# An antibody Fv against a seed plant dihydroorotate dehydrogenase

The target was a seed plant (Spermatophyta) protein annotated as dihydroorotate dehydrogenase, and the sequence used may represent a single domain.

Target sequence: MDETLEYVYRISTAKEWDELQKNGSTFGGDLDKTTGCFHLSKLDQVKATLENFFRGREDLYLLQIDTKKLGDGLVYESVDDTNFFPHFYGPSRSFSPLPLDAVSKAEKLSLLEGQLSCSLLK

The binder was an antibody Fv, made of heavy and light variable domains.

Starting design: VH: QVQLVQSGAEVKKPGASVKVSCKASGYSLNVRFIHWVRQAPGQGLEWMGRIDLEDGETKYAPRLQDRVTMTRDTSTSTVYMELSSLRSEDTAVYYCARLEPAYPDYWGQGTTVTVSS VL: DVVMTQSPLSLPVTLGQPASISCKSSQSLFFYYGWVFLNWFQQRPGQSPRRLIYEVSKRASGVPDRFSGSGSGTDFTLKISRVEAEDVGVYYCMQIFHLPRTFGQGTRLEIK

Here is the predicted structure of the unmutated complex.
């Protein structure tokens, strides 16, 4: 059992978060569907990811994901040998939906001094 | 084995519309997106857009978005690409394709559309 | 739009010799959630394209090991270690992260 991190994080659109709550699971957005896995972040990767790829967005939530609920499908991968990102796969690297019961907290991201933030990032 | 079979060649006049079909067949499809790519004679490849087979959501190349429509018929495992207000520069071979990196790519055989006055 | 620029556009090669094709993007393609979204396609005369390489350097199923890809950031390369007769065709790089997805102009490989 690999329990290196207790939580990983999903930068989610409001639409995705609404779908997840309504349906109990979600297949995510275009990037996830294109690559066949869910793209997640470690806590210390969230601010840089928001700054680099989500600037000025007003439709985002930060979802705190319980890694125990993801099980063996959670893999940490890197292309530069230094930055490892959590990716969630189904069995045999198939594409499985992200379950609502893995979400322990959800907070709306808002601008604080020009940067997207919420209490999970403080 | 997945096969993508497209409708036959079309000859159109400027200002008309064309609708090309792409039927998926074979074993159970584990496919989210069907993409459309076109190739003018002697030219390179141009991505036109894609449709999500699960919910029908589309994304189009901005320069075509006012003229292209992609739809699906889940009961027949068929997707359609319609291009309106045709111009001579729309003369091309049109391909449907499955391009997601986690799976083998599959391409239709291509549909030649000729736009001439 | 992200512009993908290939060189050379025409590549005559002697059978059995290596070939190398460059692809440069107008924006960085390096990592997004730990992935780099650069593909290489081959189109033989009269045929539909087929994917050779995905994620910069991973060979698609059934692609011979004489094909290899490399690169990072904006600079990417496809190499063929020993060109064979069936390698004749046009080669395209494609970025699949930024919308619209875009191809390079193509490199025509010919046997001289």
């Amino acid at each position: 059992m690999d329990e290196t991190l207790e939580y990983v994080y999903r930068i989610s659109t409001a639409k995705e978060w609404d779908e997840l709550q309504k349906n109990g699971s979600t297949f995510g957005g275009d990037l996830d569907k294109t690559t066949g896995c869910f793209h997640l972040s470690k806590l210390d990767q969230v601010k840089a990811t928001l700054e680099n790829f989500f600037r000025g967005r007003e439709d985002l939530y930060l979802l705190q994901i319980d890694t125990k609920k993801l099980g063996d499908g959670l893999v940490y991968e890197s292309v530069d040998d230094t930055n490892f990102f959590p990716h969630f796969y189904g069995p045999s690297r198939s594409f499985s939906p992200l379950p609502l019961d893995a979400v322990s907290k959800a907070e709306k991201l808002s601008l604080l001094e020009g940067q997207l933030s919420c209490s999970l990032l403080k | 084995q997945v096969q993508l079979v497209q409708s036959g060649a079309e000859v159109k006049k400027p200002g008309a519309s064309v609708k090309v079909s792409c039927k998926a067949s074979g074993y159970s499809l584990n496919v989210r997106f069907i993409h459309w790519v076109r190739q003018a004679p002697g030219q390179g490849l141009e991505w036109m857009g894609r449709i999500d087979l699960e919910d029908g959501e589309t994304k189009y190349a901005p320069r075509l978005q006012d003229r292209v429509t992609m739809t699906r018929d889940t009961s027949t495992s068929t997707v359609y690409m319609e291009l309106s207000s045709l111009r001579s520069e729309d003369t091309a071979v049109y391909y449907c394709a499955r391009l997601e990196p986690a799976y083998p790519d599959y391409w239709g055989q291509g549909t030649t559309v000729t736009v001439s006055s | 739009d992200v512009v993908m620029t290939q060189s050379p556009l025409s590549l005559p090669v002697t059978l059995g010799q290596p070939a190398s094709i460059s692809c440069k993007s107008s924006q960085s393609l390096f990592f997004y959630y730990g992935w780099v979204f650069l593909n290489w396609f081959q189109q033989r005369p009269g045929q539909s394209p087929r994917r050779l390489i995905y994620e910069v350097s991973k060979r698609a199923s059934g692609v011979p090991d004489r094909f290899s890809g490399s690169g990072s950031g904006t600079d990417f390369t496809l190499k063929i270690s020993r060109v064979e007769a069936e390698d004749v065709g046009v080669y395209y790089c494609m970025q699949i992260f930024h919308l619209p997805r875009t191809f390079g102009q193509g490199t025509r490989l010919e046997i001289k």

The site on the target included helical residues Asp30, Leu31, Lys33, Thr34, Thr35, Thr49 and Phe53, strand residues Phe85 and His87, and loop residues Phe27, Gly36, His39, Val79 and Phe95. Residues are numbered sequentially along each chain shown, with no antibody numbering scheme applied.

All structures and effects on binding described here came from calculation, and none was measured. Each round mutated the reference, meaning the best design up to that point, and was judged against it.

## Round 1

Four light chain mutations were made together: tyrosine 33 to tryptophan, glycine 34 to tyrosine and phenylalanine 37 to isoleucine in CDR-L1, and phenylalanine 97 to arginine in CDR-L3. The result was a predicted loss. Neither the starting design nor this variant could be placed reliably on the target, so contacts could not explain the difference. The starting design remained the reference.

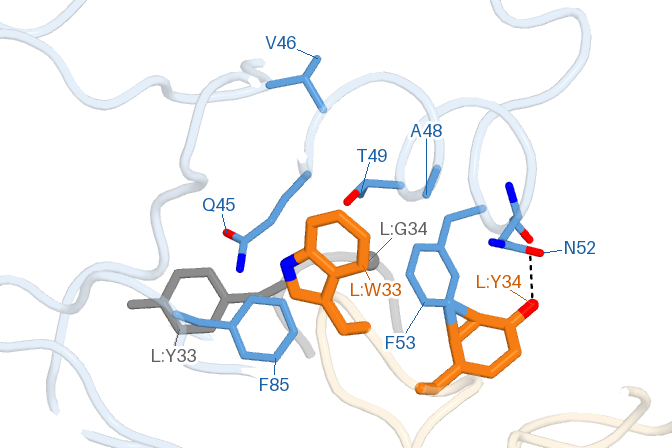
Light tyrosine 33 to tryptophan and glycine 34 to tyrosine near target Thr49, Phe53 and Phe85, with the old binder laid onto the new pose, old side chains in gray, new ones in orange and target residues in blue. Dashes in these pictures mark polar contacts in a single prediction; only those that persist from model to model count as bonds in the text.

## Round 2

Heavy aspartate 52, in CDR-H2, was mutated to proline. The calculation disfavored the change, and it was dropped. Proline removes a negative charge and restricts the backbone, but with both poses uncertain, neither effect could be tied to the outcome.

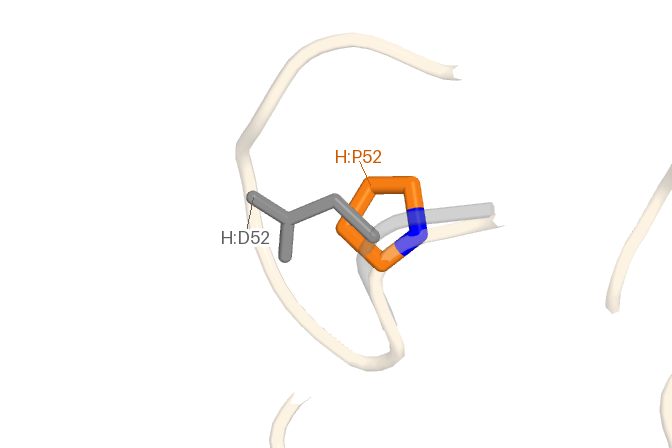
Heavy aspartate 52 to proline, with the old binder laid onto the new pose and no target residue close enough to be drawn.

## Round 3

In CDR-L3, light isoleucine 96 was changed to glutamine. Predicted binding was essentially unchanged, and the reference stood. The exchange of a branched hydrocarbon for a polar amide left the Fv still without a dependable placement.

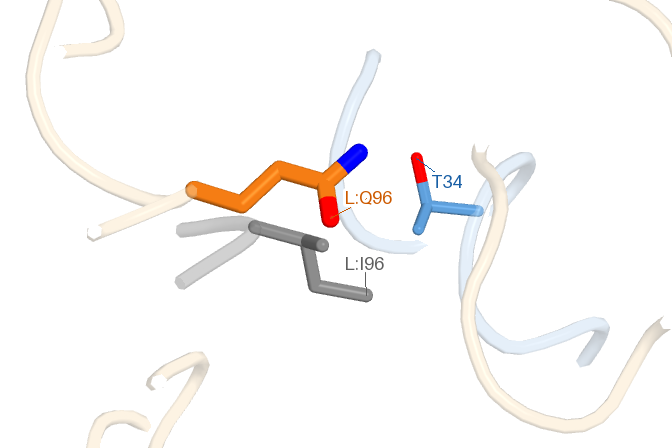
Light isoleucine 96 to glutamine, shown with target Thr34.

## Round 4

The mutation was heavy arginine 32 to tyrosine, in CDR-H1. Its predicted effect was positive, and the variant became the reference. The complex could now be modelled with confidence, yet heavy Tyr32 made no consistent contact with the target, so no direct interaction accounted for the gain.

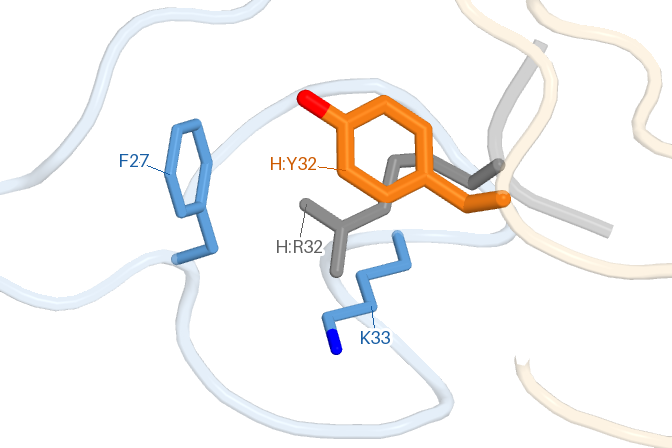
Heavy arginine 32 to tyrosine, shown with target Phe27 and Lys33.

## Round 5

Heavy glutamate 100, in CDR-H3, was mutated to asparagine. By the model, this variant was less likely to bind, and it was not kept.

The glutamate had rested against target Thr34, whereas the asparagine formed a hydrogen bond to the backbone of target Lys33. Other heavy chain residues picked up contacts with target Lys33, Thr35 and Phe95, while light Val36 parted from target Val79. These shifts gave no clear reason for the loss, and showed that added contacts need not improve a prediction.

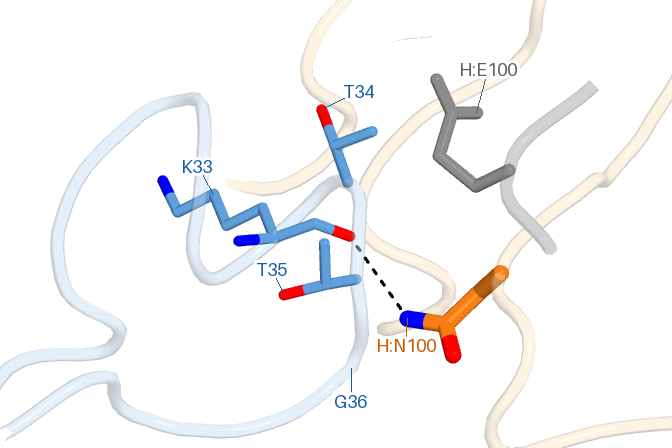
Heavy glutamate 100 to asparagine beside target Lys33, Thr34, Thr35 and Gly36.

## Round 6

Light tyrosine 33, in CDR-L1, was mutated to glutamate. A large predicted gain followed, making this the new reference.

The tyrosine had lain among target Leu31, His39, Leu40, Thr49 and Phe85, with a backbone hydrogen bond to target His87. The glutamate formed hydrogen bonds to both histidines while fitting against them and target Phe85. A carboxylate readily accepts hydrogen bonds from imidazole rings, which probably suited this pocket better than aromatic bulk did. Elsewhere, light Phe31 met target Leu31, light Tyr32 met target Thr49, and heavy Asp52 settled against target Lys33, although light Trp35 and Val36 gave up some packing.

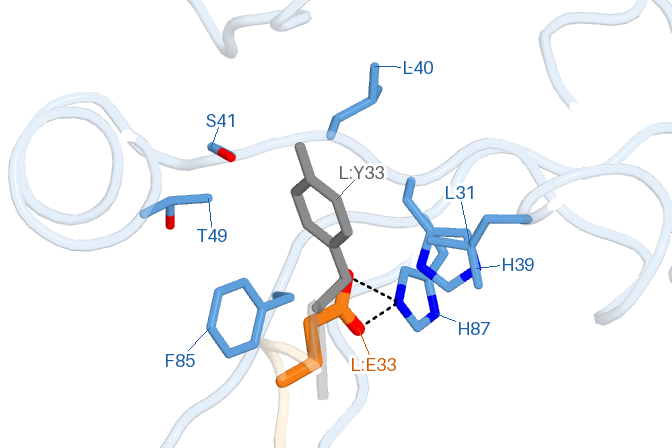
Light tyrosine 33 to glutamate among target Leu31, His39, Thr49, Phe85 and His87.

## Round 7

Heavy aspartate 52 to serine was combined with three light chain mutations: tyrosine 32 to tryptophan and glycine 34 to isoleucine in CDR-L1, and isoleucine 96 to leucine. The set was strongly disfavored by the calculation and was discarded.

Heavy Asp52 had formed a salt bridge with target Lys33, which the short, neutral serine only grazed. Light Tyr32 had touched target Leu31, Thr49 and Phe53, while tryptophan kept only the last and added target Phe85. Light positions 34 and 96 stayed peripheral. Light Glu33 also lost its packing against target His87. These losses plausibly outweighed a new salt bridge from light Arg101 to target Asp30, but no mutation could be singled out.

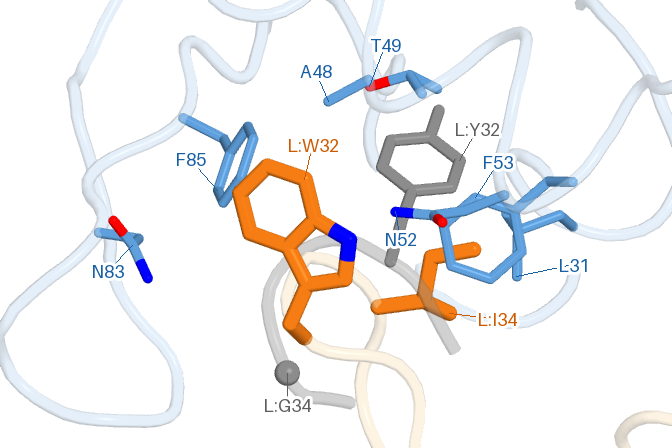
Light tyrosine 32 to tryptophan and glycine 34 to isoleucine near target Leu31, Thr49, Phe53 and Phe85, with the old binder laid onto the new pose.

## Round 8

Three heavy chain mutations, tyrosine 32 to arginine, phenylalanine 33 to leucine and glutamate 100 to arginine, accompanied light tryptophan 35 to tyrosine. The calculation favored the combination, and all four were carried forward.

In CDR-H1, the restored heavy Arg32 hydrogen-bonded to the backbone of target Phe27 and lay against that residue and target Phe95, despite the nearby positive charge of target Lys33. Heavy Leu33 kept the phenylalanine's contact with that lysine but not with target Asp30. Heavy Arg100 traded packing against target Thr34 for a hydrogen bond to the backbone of target Gly36. In CDR-L1, light Tyr35 covered target Val79 and His87, where tryptophan had covered target Thr35, His39 and Val79.

Charge pairing shifted too. Heavy Asp55 replaced heavy Glu54 as a partner of target Lys33, heavy Arg50 came near that lysine, and heavy Glu57 lost a salt bridge to target Lys15. The long arginines may have helped by reaching backbone carbonyls, though the gain belonged to the whole set, and arginine at heavy 32 had fared worse than tyrosine in round 4.

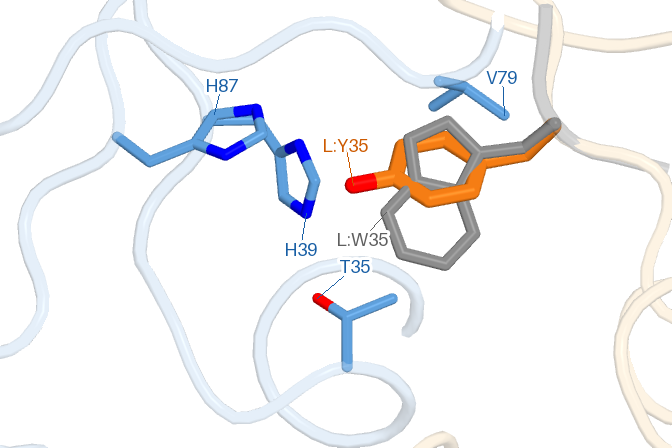
Light tryptophan 35 to tyrosine with target Thr35, His39, Val79 and His87.

## Round 9

Heavy leucine 33 and light tyrosine 35 were both mutated to aspartate. The predicted effect was strongly negative, and the reference was retained. The leucine had leaned on target Lys33 and the tyrosine on target Val79 and His87, but the variant had no reliable placement. Small charged groups are costly to strip of water and probably replaced these packing surfaces poorly, even with a lysine close by. The share of each mutation was unresolved.

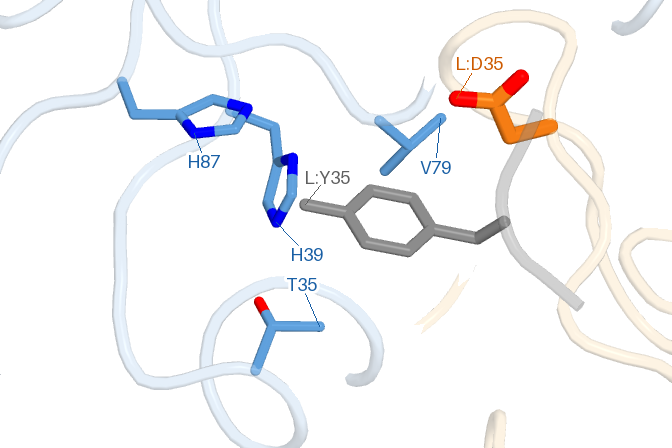
Light tyrosine 35 to aspartate with target Thr35, His39, Val79 and His87.

## Round 10

This round joined heavy arginine 32 to proline with light phenylalanine 30 to valine, light tyrosine 35 to lysine and light arginine 101 to proline. It produced a large predicted loss, and none was kept.

Heavy Pro32 touched target Lys33 but lacked the arginine's contacts with target Phe27 and Phe95. In CDR-L1, light Val30 scarcely reached target Phe53, which the phenylalanine had packed against, and light Lys35 kept target Val79 but lost His87. In CDR-L3, light Pro101 gave up a salt bridge to target Asp30 and a hydrogen bond to target Thr34. Heavy Asp55 also let go of target Phe27 and Lys33. New contacts from heavy Glu57 and Lys59 apparently could not offset such widespread losses.

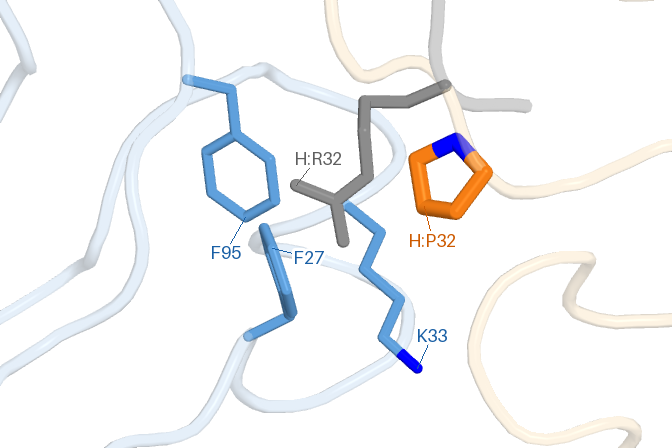
Heavy arginine 32 to proline near target Phe27, Lys33 and Phe95.

## Round 11

Heavy asparagine 30 to tryptophan, in CDR-H1, was paired with light phenylalanine 31 to asparagine, in CDR-L1. The model rated the variant more likely to bind, and it became the reference.

Both positions actually lost contact. Heavy Asn30 had touched target Ser94, while the tryptophan found no lasting partner. Light Phe31 had packed against target Phe53, while the asparagine merely brushed it and target Leu31. Light Phe97 also left that leucine. However, light Tyr32 gained target Phe54 and Phe85, and heavy Pro101 regained target Thr34. The benefit may therefore have been indirect, through better seating of other residues.

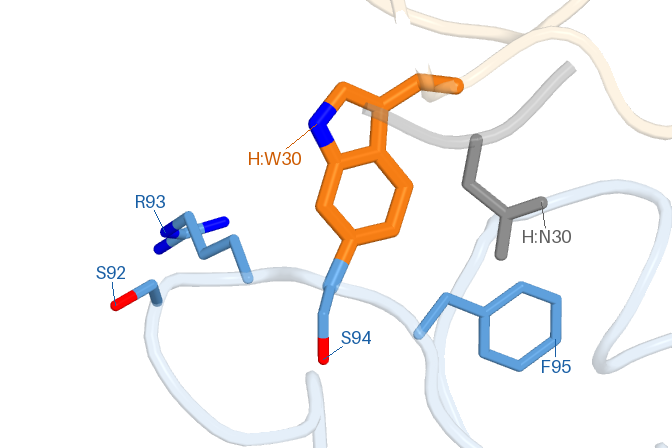
Heavy asparagine 30 to tryptophan beside target Ser92, Arg93, Ser94 and Phe95.

## Round 12

The heavy chain received tryptophan 30 to tyrosine, aspartate 52 to glutamate and proline 101 to tyrosine, and the light chain leucine 99 to histidine. By the model, the variant was far less likely to bind, so the reference stayed.

Heavy Glu52 still touched target Lys33 but no longer formed the salt bridge, despite an unchanged charge. In CDR-H3, heavy Tyr101 added a backbone hydrogen bond with target Thr34 and packing against target Thr35, while neighbouring heavy Arg100 lost its bonds to the backbone of target Thr35 and Gly36. In CDR-L3, light His99 lacked the leucine's contact with target Asp30, which heavy Lys59 now engaged. Heavy Tyr30 only skimmed target Ser94. The broken polar interactions were a plausible cause, though none was isolated.

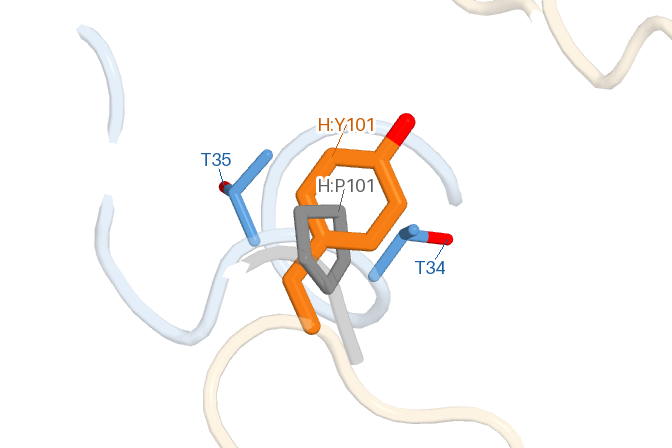
Heavy proline 101 to tyrosine beside target Thr34 and Thr35.

## Round 13

Heavy tyrosine 103, in CDR-H3, was mutated to aspartate. The predicted effect was about neutral, and the tyrosine was retained. It had made only glancing contact with target Arg93, and the aspartate formed no stable pairing there. Although heavy Pro101 slipped off target Thr34, heavy position 103 seemed too peripheral to matter much.

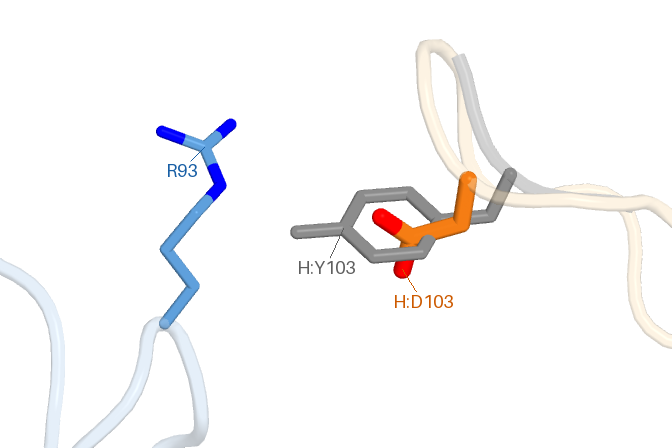
Heavy tyrosine 103 to aspartate, shown with target Arg93.

## Round 14

Light tyrosine 35 was mutated to asparagine. The calculation strongly disfavored it, and the reference was kept. Without the ring that had lain against target Val79 and His87, the Fv could no longer be positioned with confidence. This single mutation suggested that a small polar group could not stand in for the aromatic surface, in keeping with rounds 9 and 10.

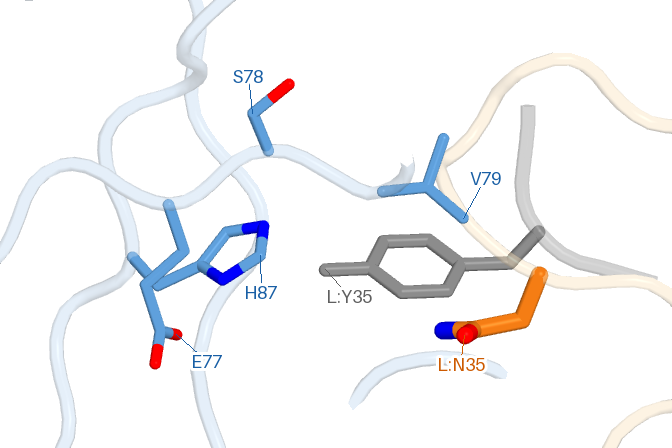
Light tyrosine 35 to asparagine near target Glu77, Ser78, Val79 and His87, with the variant laid onto the earlier design's pose.

## The final design and the target's preferences

The best design overall was that of round 11, a large predicted gain over the start. It carried heavy Trp30, Leu33 and Arg100 and light Asn31, Glu33 and Tyr35, with heavy position 32 back at its original arginine.

Final design: VH: QVQLVQSGAEVKKPGASVKVSCKASGYSLWVRLIHWVRQAPGQGLEWMGRIDLEDGETKYAPRLQDRVTMTRDTSTSTVYMELSSLRSEDTAVYYCARLRPAYPDYWGQGTTVTVSS VL: DVVMTQSPLSLPVTLGQPASISCKSSQSLFNYEGYVFLNWFQQRPGQSPRRLIYEVSKRASGVPDRFSGSGSGTDFTLKISRVEAEDVGVYYCMQIFHLPRTFGQGTRLEIK

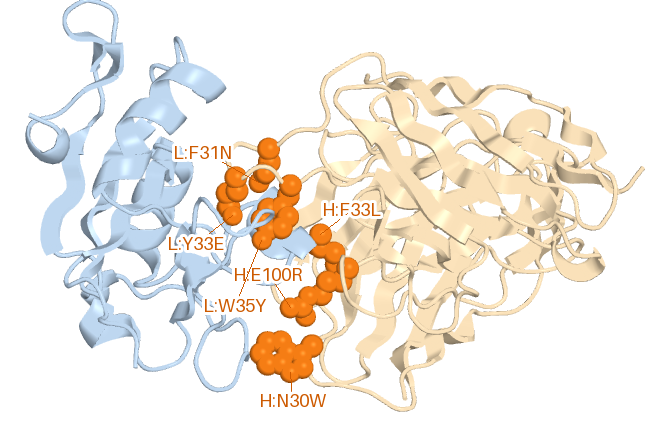
The whole final complex, with the target in pale blue, the binder in pale orange and side chains that differ from the start as orange spheres.

In the light chain, the predictions most clearly favored glutamate at 33, hydrogen-bonded to target His39 and His87, and an aromatic ring at 35, against target Val79 and His87. Single mutations supported both. Combined mutations gave weaker support to light Phe30 and Tyr32 around target Phe53, and to light Leu99 and Arg101 at target Asp30.

In the heavy chain, the favored arrangement surrounded target Lys33 with the carboxylates of heavy Asp52, Asp55 and Glu57 and the nonpolar heavy Leu33. Heavy Arg32 and Arg100 supplied hydrogen bonds to the target backbone, though their separate worth in this design was untested.

The calculation disfavored asparagine at light 35 or heavy 100 and every variant that replaced heavy Asp52. It also disfavored combinations that put a charge at light 35, aspartate at heavy 33, or proline in place of heavy Arg32 and light Arg101.